# Fitting an antibody to ribosomal protein bL21

The target was bL21, a protein of the bacterial large ribosomal subunit.

Target sequence: MFAIIETGGKQIKVEEGQEIFVEKLDVNEGDTFTFDKVLFVGGDSVKVGAPTVEGATVTATVNKQGRGKKITVFTYKRRKNSKRKKGHRQPYTKLTIDKINA

The site combined strand residues, including hydrophobic F2, I4, L39 and F40, with loop residues such as E15 and the stretch from G43 to A50. The binder was an antibody Fv, with its heavy chain (HC) and light chain (LC) each numbered sequentially.

Starting design: VH: QVQLQQSGPGLVKPSQTLSLTCGISGDSINNVFSYWNWLRQSPSRGLEWLGRTWYYKSWTNDYAVSMKSRITINPDTSRNQFSLQLNSVTPEDTAVYYCARLSVSLGDSGLTLDHVWGRGTLVTVSS VL: QSVLTQPPSASGTPGQRVTISCSGSSSLSGSFAVNWYQQVPGKPPKLLIYYNRGRPSGVSDRFSGSKSGTSASLAISGLQSEDEADYYCEAWDDSLKQSVFGGGTKLTVL

Predicted starting complex, target first:
């Protein structure tokens, strides 16, 4: 069984026991978190959301709050079309998927 | 553009095995988002689901309870096709047979369901 | 054994709104979700509505679906002559791990 969830404006395929990295959530390490935007459940019982699968949830344990590697971001000044180099590290939350409740 | 190409004989004698093949273009048979179905339609029984094959880590077959003793569906990854075998046919098995793909894709507004049907194959079971 | 019950026929005049019902047995009540198909004579069925109210790409918004308990409905607004077809509902039976279809509804546009 697997599910597709929506979090941080992204769709992510998940299965029980999987570790995932998502856009930072307002949670503490060790918390249980529930994803309630389940778009699809695959397996024996196919369930497709319109837009979400009613009553479906995915529970997870928060492992860690962190930041990714430093990346280079190009920006343009509107008036001069110049390039601007900027360092950025994307905040993330690492979770372990505990259960797909469908 | 996913397309399904059905092939197989249109006439089968009673007690023999009905055998049909569905070729797939535009998708892979081991796509985890896709379910590969056989169905049939007749005036007396209407539209009937016969069974499916699908892949997630391993192949799974599900068959209609009424068909379980006689039906086999086989995926063939090397040819990107799947087959139907129905044993011990009688005239009541005369129908138009369809293969169909049920699949999920990501669209601009979220997930959508896509359900592509083959053109159908009339199979007549007669002496 | 799961059963989906549809009226055998329905009719309407151009511009009207028509509904077609699909009733499931109590064994389907927990997760009752219905797909709707249109079949024009000589062609395979075409998916109109998935999981009670989802609409595939390319299907007119004149078609809509709804559900209440073990009863589902397909609604066709602004009825047109090309809507004359057979309509089928379908649901998945989790306990038997099989799909079941309704007997179909022949829609006549008067």
């Amino acid at each position: 069984m697997f599910a597709i969830i929506e979090t941080g404006g992204k769709q992510i395929k998940v299965e029980e026991g999987q570790e995932i990295f998502v856009e930072k959530l307002d949670v503490n390490e060790g918390d249980t978190f529930t994803f309630d935007k389940v778009l699809f459940v695959g397996g024996d019982s196919v369930k497709v959301g319109a837009p979400t699968v009613e009553g479906a949830t995915v529970t997870a344990t928060v492992n860690k709050q962190g930041r990714g590697k430093k990346i280079t971001v190009f920006t343009y000044k509107r008036r001069k079309n110049s390039k601007r180099k900027k360092g950025h590290r994307q905040p993330y939350t690492k979770l372990t998927i505990d259960k797909i409740n469908a | 553009q996913v397309q399904l190409q059905q092939s197989g004989p249109g006439l089968v004698k009673p007690s023999q095995t009905l055998s049909l093949t569905c070729g797939i273009s535009g998708d892979s048979i081991n796509n985890v988002f896709s379910y590969w179905n056989w169905l049939r339609q007749s005036p007396s029984r209407g539209l009937e689901w016969l069974g499916r094959t699908w892949y997630y880590k391993s192949w799974t077959n599900d068959y209609a309870v009424s068909m379980k003793s006689r039906i086999t569906i086989n995926p063939d990854t090397s040819r990107n096709q799947f087959s139907l075998q129905l044993n011990s046919v009688t005239p009541e098995d005369t129908a138009v047979y369809y293969c169909a793909r049920l699949s999920v894709s990501l669209g601009d507004s979220g997930l959508t369901l896509d359900h592509v049907w083959g053109r159908g194959t009339l199979v007549t079971v007669s002496s | 054994q799961s059963v989906l019950t549809q009226p055998p026929s329905a009719s309407g005049t151009p511009g009207q709104r028509v509904t077609i019902s699909c009733s499931g047995s109590s064994s389907l009540s927990g997760s009752f979700a219905v797909n709707w198909y249109q079949q024009v004579p000589g062609k395979p069925p075409k998916l109109l509505i998935y999981y009670n109210r989802g609409r595939p790409s390319g299907v007119s918004d004149r078609f809509s679906g709804s559900k209440s308990g073990t009863s589902a409905s397909l609604a066709i607004s602004g009825l047109q002559s090309e809507d004359e077809a057979d309509y089928y509902c379908e649901a998945w039976d989790d306990s038997l791990k099989q799909s079941v279809f309704g007997g179909g509804t022949k829609l006549t546009v008067l």

Binder residues are labelled HC or LC below, and unlabelled residues belong to the target. All structures and binding changes came from computational predictions, not measurements. Each variant was compared with the parent, the best design up to that point.

## 1. HC 52 and LC 94

R to Y at HC position 52, with D to Q at LC position 94, greatly reduced predicted binding. In the parent, HC R52 hydrogen-bonded to the backbone of target D44, and LC D94 to S45. The variant had no reliable pose. Disturbing both holds on this loop may have been costly, and the starting design remained the parent.

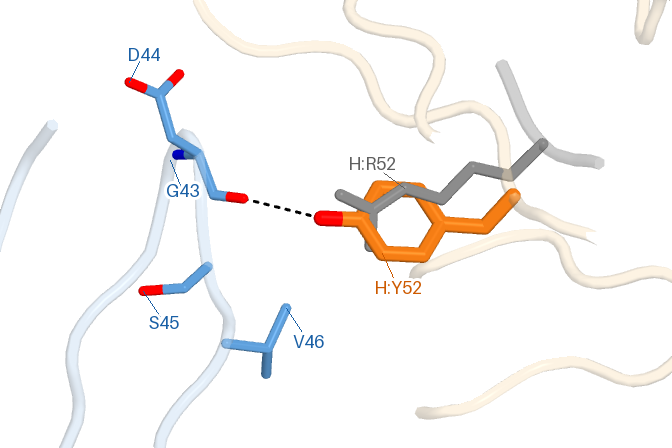
R to Y at HC 52 beside target G43 to V46, with the old side chain gray, the new one orange and target residues blue. In every panel, a dashed line is a polar contact in that particular model; the text counts only contacts that most of the models share.

## 2. HC 54 and HC 106

W to K at HC position 54 and L to Y at HC position 106 left predicted binding essentially unchanged. The lysine still lay against G43 and D44, while the larger tyrosine reached I4 as well as Q11. Elsewhere, new hydrogen bonds to the target backbone may have offset the loss of the LC K97 salt bridge with D44 and the LC D94 bond to S45. Neither substitution was kept.

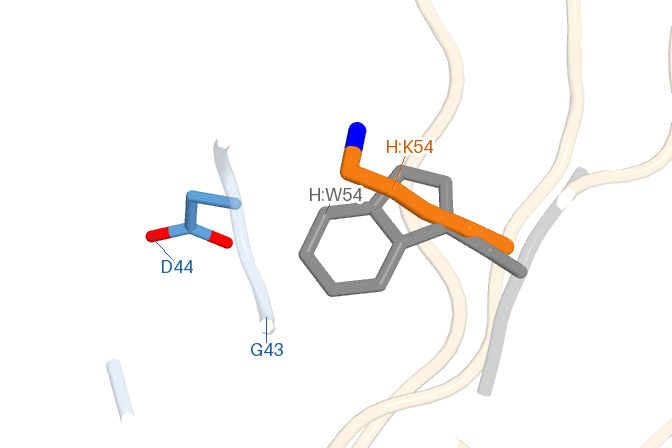
W to K at HC 54, with target G43 and D44.

## 3. LC 50 and LC 54

Y to I at LC position 50, with G to A at LC position 54, gave a better predicted binder. The isoleucine preserved the framework tyrosine's contact with V48. In CDR-L2, the glycine had only grazed A50, whereas alanine's methyl group rested on V48, and neighbouring LC R53 now met A50. A snugger nonpolar fit around V48 plausibly helped, and this variant became the parent.

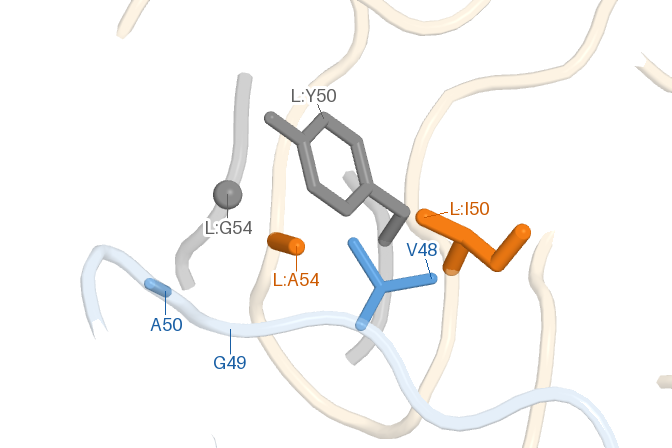
Y to I at LC 50 and G to A at LC 54, with target V48, G49 and A50.

## 4. HC 52 and LC 94

R to Q at HC position 52 and D to N at LC position 94 were predicted to weaken binding severely, and were discarded. No dependable pose emerged. LC D94 hardly reached S45 in this parent, so suspicion fell on losing the long, positive arginine that bonded to the backbone of acidic D44. That remained an inference, since both positions had again changed together.

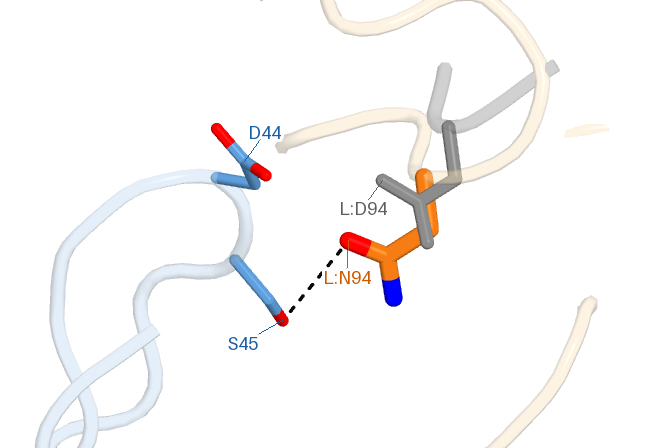
D to N at LC 94, with target D44 and S45.

## 5. HC 57 and HC 104

With K to R at HC position 57 and V to S at HC position 104, predicted binding was sharply reduced, and the parent stayed. HC K57 had formed a salt bridge with E15, and HC V104 in CDR-H3 had leaned on F40. Arginine kept the charge, but polar serine seemed a poor partner for a phenyl ring. The pose was too uncertain to test that explanation.

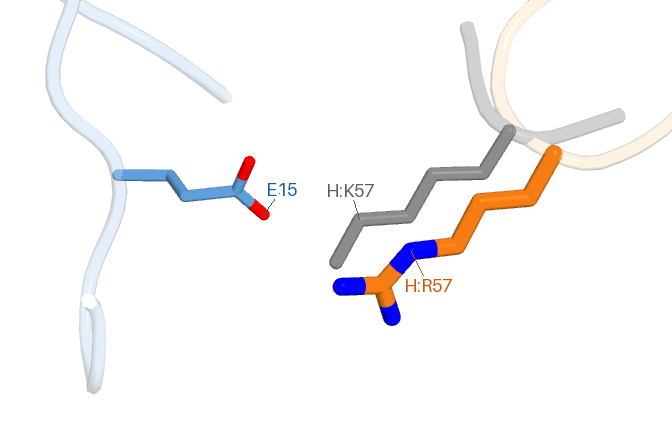
K to R at HC 57, overlaid on the parent's pose, with target E15.

## 6. HC 56 and LC 51

Y to N at HC position 56, with Y to F at LC position 51, produced a much poorer predicted binder, which was dropped. HC Y56 had covered F2 and hydrogen-bonded to E15, while LC Y51 lay along K47 and V48. One substitution removed an aromatic ring and the other only a hydroxyl, but without a trustworthy pose neither could be singled out.

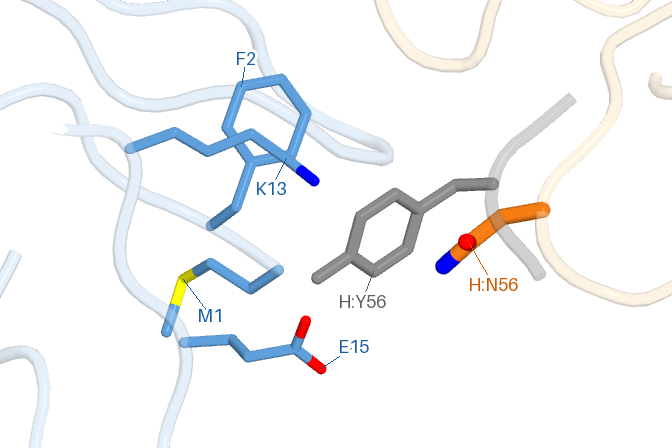
Y to N at HC 56, overlaid on the parent's pose, with target M1, F2, K13 and E15.

## 7. LC 51 and LC 94

Y to K at LC position 51 and D to S at LC position 94 also reduced predicted binding greatly, and neither was retained. The variant could not be placed with confidence. LC D94 had offered little direct contact, but lysine at LC 51 replaced the ring against K47 and V48, perhaps bringing like charges together.

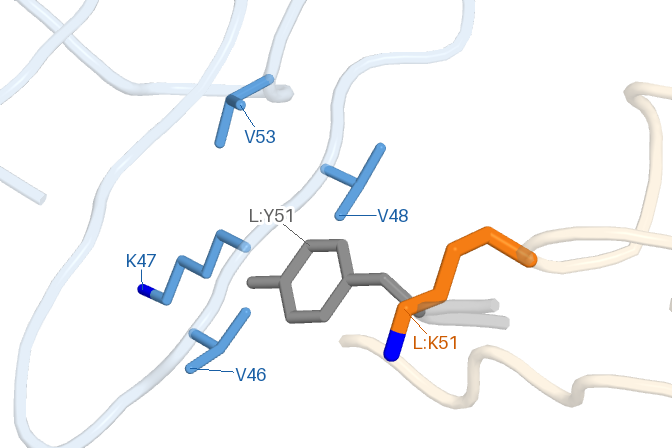
Y to K at LC 51, with target V46, K47, V48 and V53.

## 8. HC 35 and LC 56

Y to F at HC position 35, with P to L at LC position 56, was predicted to weaken binding greatly, so the parent stood. HC Y35 had touched G43 and V46 and hydrogen-bonded to the G43 backbone, a bond phenylalanine's side chain cannot make. LC P56 had no consistent target contact, though it may have shaped its loop. The resulting pose was unreliable.

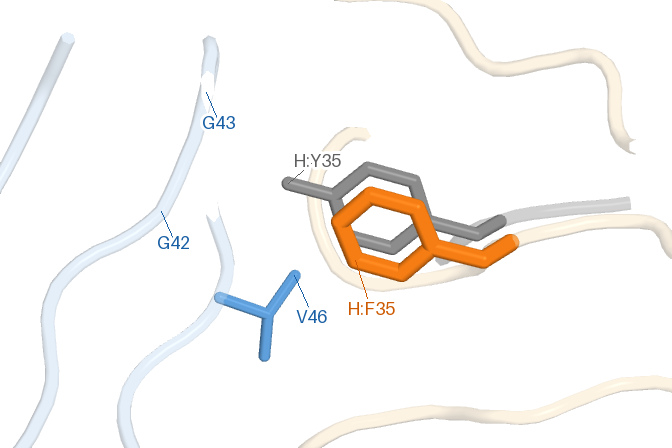
Y to F at HC 35, with target G42, G43 and V46.

## 9. HC 35 and LC 53

Y to I at HC position 35 and R to S at LC position 53 gave a poorer predicted binder and were set aside. Isoleucine kept V46 but lost the bond to G43, which HC W54 took up, and HC R52 lost its bond to D44. Serine gave up the arginine's salt bridge with target E54 and scarcely reached A50. Both replacements of HC Y35 lacked its hydroxyl, suggesting that it mattered, although neither was tested alone.

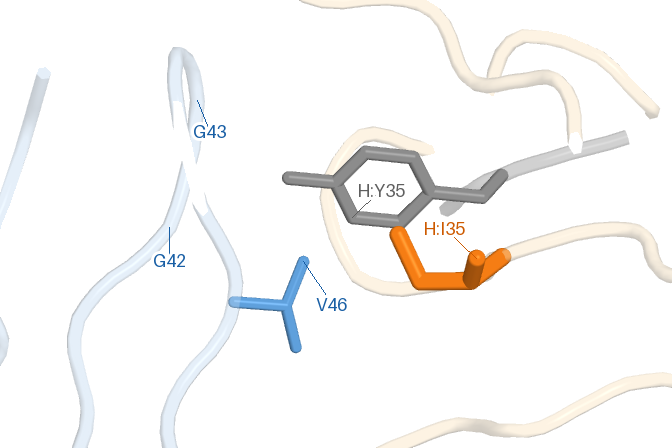
Y to I at HC 35, with target G42, G43 and V46.

## 10. HC 33 and LC 54

Predicted binding was reduced by F to P at HC position 33 together with A to N at LC position 54, and the parent was retained. The phenylalanine in CDR-H1 had spanned F2, I4 and K13, whereas proline reached only F2. Asparagine added hydrogen bonds to the backbone of V48 and G49. These apparently did not make up for lost packing or a stiffer CDR-H1.

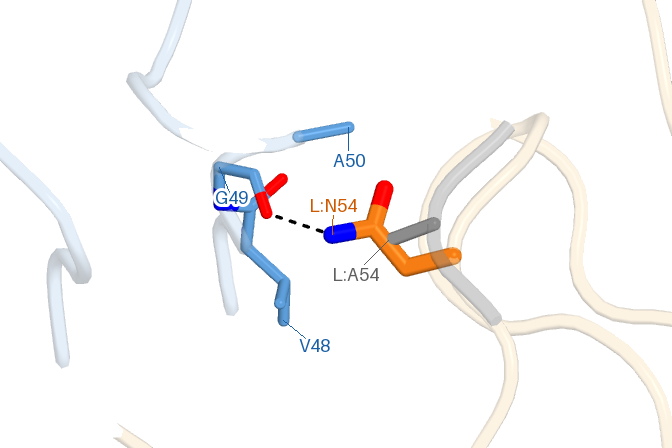
A to N at LC 54, with target V48, G49 and A50.

## 11. HC 33 and HC 36

F to W at HC position 33, with W to E at HC position 36, improved predicted binding, making this the new parent. Tryptophan met F2, I4 and K13 as before, presumably with more surface. Neither residue at HC 36 contacted the target consistently. HC D62 also no longer sat near the like-charged D44, which may have eased repulsion, but the contacts did not reveal which substitution helped.

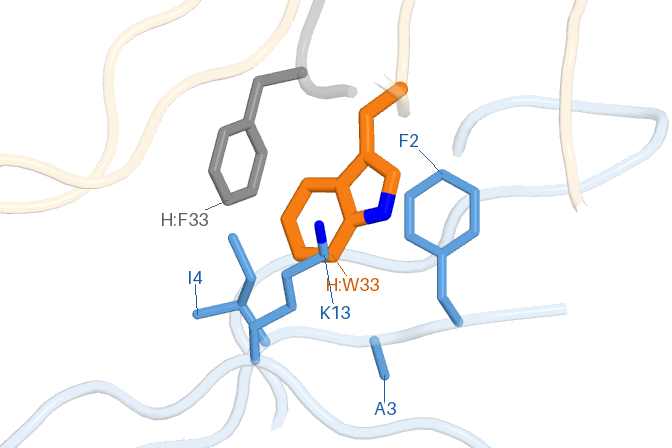
F to W at HC 33, with target F2, A3, I4 and K13.

## 12. HC 33 and LC 50

W to F at HC position 33 and I to Y at LC position 50, both reversions, made a poorer predicted binder that was not kept. The smaller ring at HC 33 lost I4, while the tyrosine contacted V46 and V48 just as isoleucine had. HC D62 again approached D44, and LC R53 left A50. This supported the parent's pair of residues without separating their contributions.

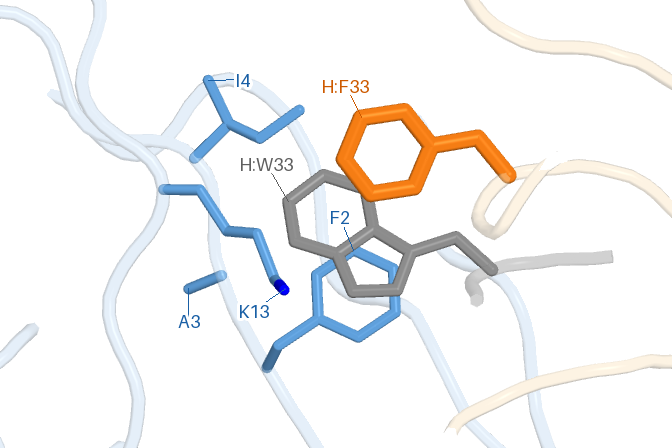
W to F at HC 33, with target F2, A3, I4 and K13.

## 13. HC 111 and LC 53

L to I at HC position 111, with R to G at LC position 53, was predicted to weaken binding, and the parent stayed. The leucine had rested on F40, with its backbone hydrogen-bonded to Q11. Isoleucine, which branches closer to the backbone, lost both contacts and met I4 and L39 instead. Glycine surrendered the arginine's packing and hydrogen bond at A50, so either substitution could have hurt.

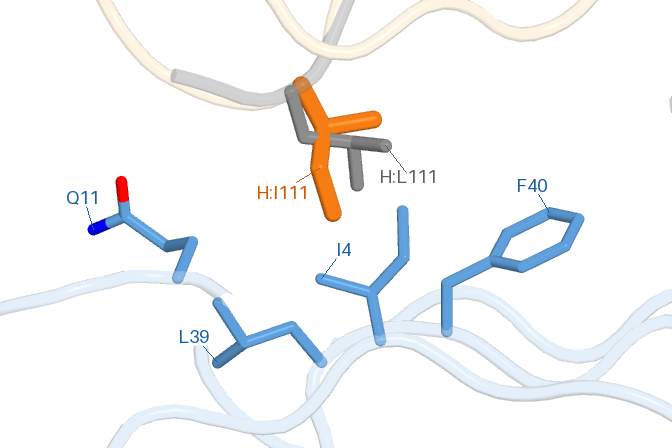
L to I at HC 111, with target I4, Q11, L39 and F40.

## 14. HC 56 and HC 111

Y to F at HC position 56 and L to F at HC position 111 yielded a better predicted binder, which became the parent. HC F56 still lay against M1, F2 and E15, so the tyrosine's hydrogen bonds to M1 and E15 appeared dispensable. HC F111 kept F40 and the backbone bond to Q11 while also reaching I4. Fuller coverage of these hydrophobic strand residues was a plausible source of the gain.

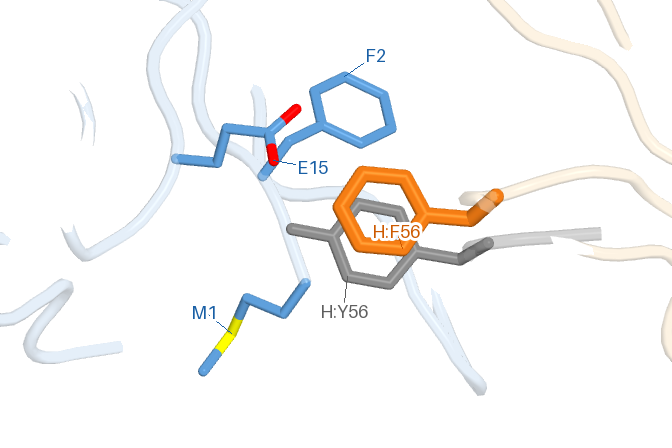
Y to F at HC 56, with target M1, F2 and E15.

## 15. HC 102 and HC 111

L to I at HC position 102, with F to P at HC position 111, greatly reduced predicted binding, and both were rejected. HC 102 lost its contact with V46. Proline at HC 111, like isoleucine earlier, met I4 and L39 but lost F40 and the bond to Q11. Both substitutions restricted backbone freedom and may have reshaped CDR-H3.

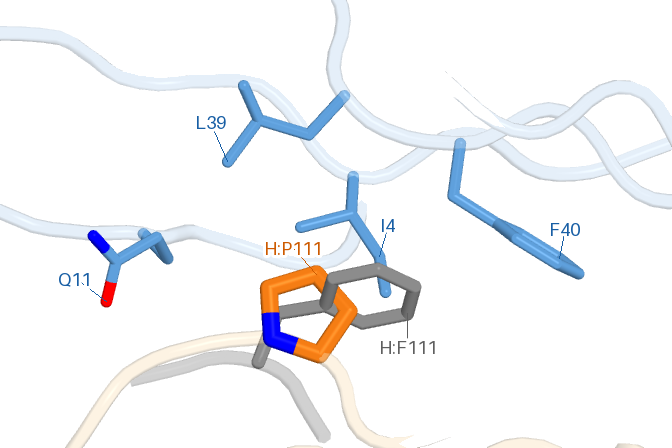
F to P at HC 111, with target I4, Q11, L39 and F40.

## 16. HC 104 and LC 50

V to D at HC position 104 and I to D at LC position 50 gave a far poorer predicted binder, leaving the parent in place. The valine had contacted F40, and the isoleucine V46 and V48. No credible pose was found, probably because burying carboxylates against nonpolar side chains strips away their water without supplying a partner.

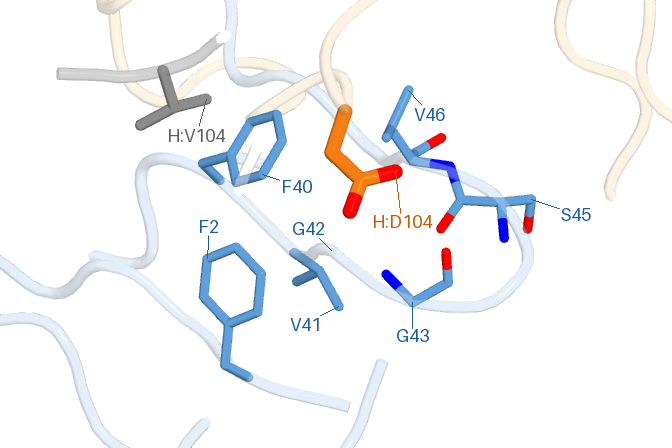
V to D at HC 104, overlaid on the parent's pose, with target F2, F40 and the stretch up to V46 apart from D44.

## The best design

Variant 14 was the best overall, with a confidently modelled interface and far better predicted binding than the start. It carried HC W33, E36, F56 and F111, and LC I50 and A54.

Final design: VH: QVQLQQSGPGLVKPSQTLSLTCGISGDSINNVWSYENWLRQSPSRGLEWLGRTWYFKSWTNDYAVSMKSRITINPDTSRNQFSLQLNSVTPEDTAVYYCARLSVSLGDSGFTLDHVWGRGTLVTVSS VL: QSVLTQPPSASGTPGQRVTISCSGSSSLSGSFAVNWYQQVPGKPPKLLIIYNRARPSGVSDRFSGSKSGTSASLAISGLQSEDEADYYCEAWDDSLKQSVFGGGTKLTVL

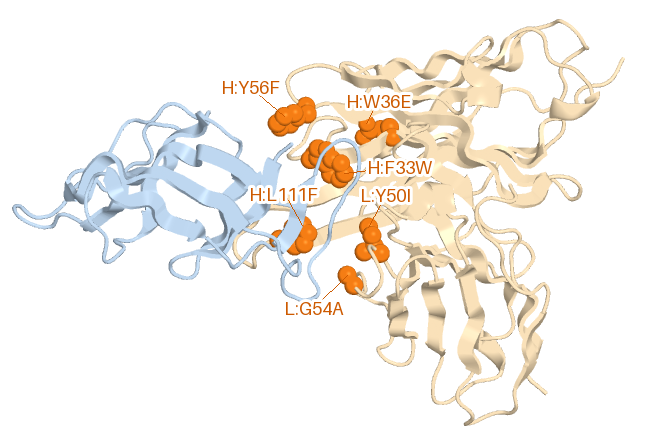
The final complex, with the target pale blue, the binder pale orange and side chains that differ from the start as orange spheres.

## What this target wants

The predictions favored aromatic side chains at HC 33, 56 and 111, together covering target F2, I4 and F40, with nonpolar HC V104 also against F40. Around V46 and V48 they favored aliphatic HC L102, HC L113, LC I50 and LC A54, alongside the ring of LC Y51.

Polar contacts completed the modelled interface. HC Y35 and HC R52 bonded to the backbone of the G43 to S45 loop, and LC R53 to that of A50, while HC K57 and LC K97 paired with acidic E15 and D44.

The predictions argued against polar or charged residues at HC 104, aspartate at LC 50, proline at HC 33 or 111, and replacing HC Y35, HC R52, LC Y51 or LC R53. Because every variant changed two residues, these preferences were inferred from pairs and remain untested by experiment.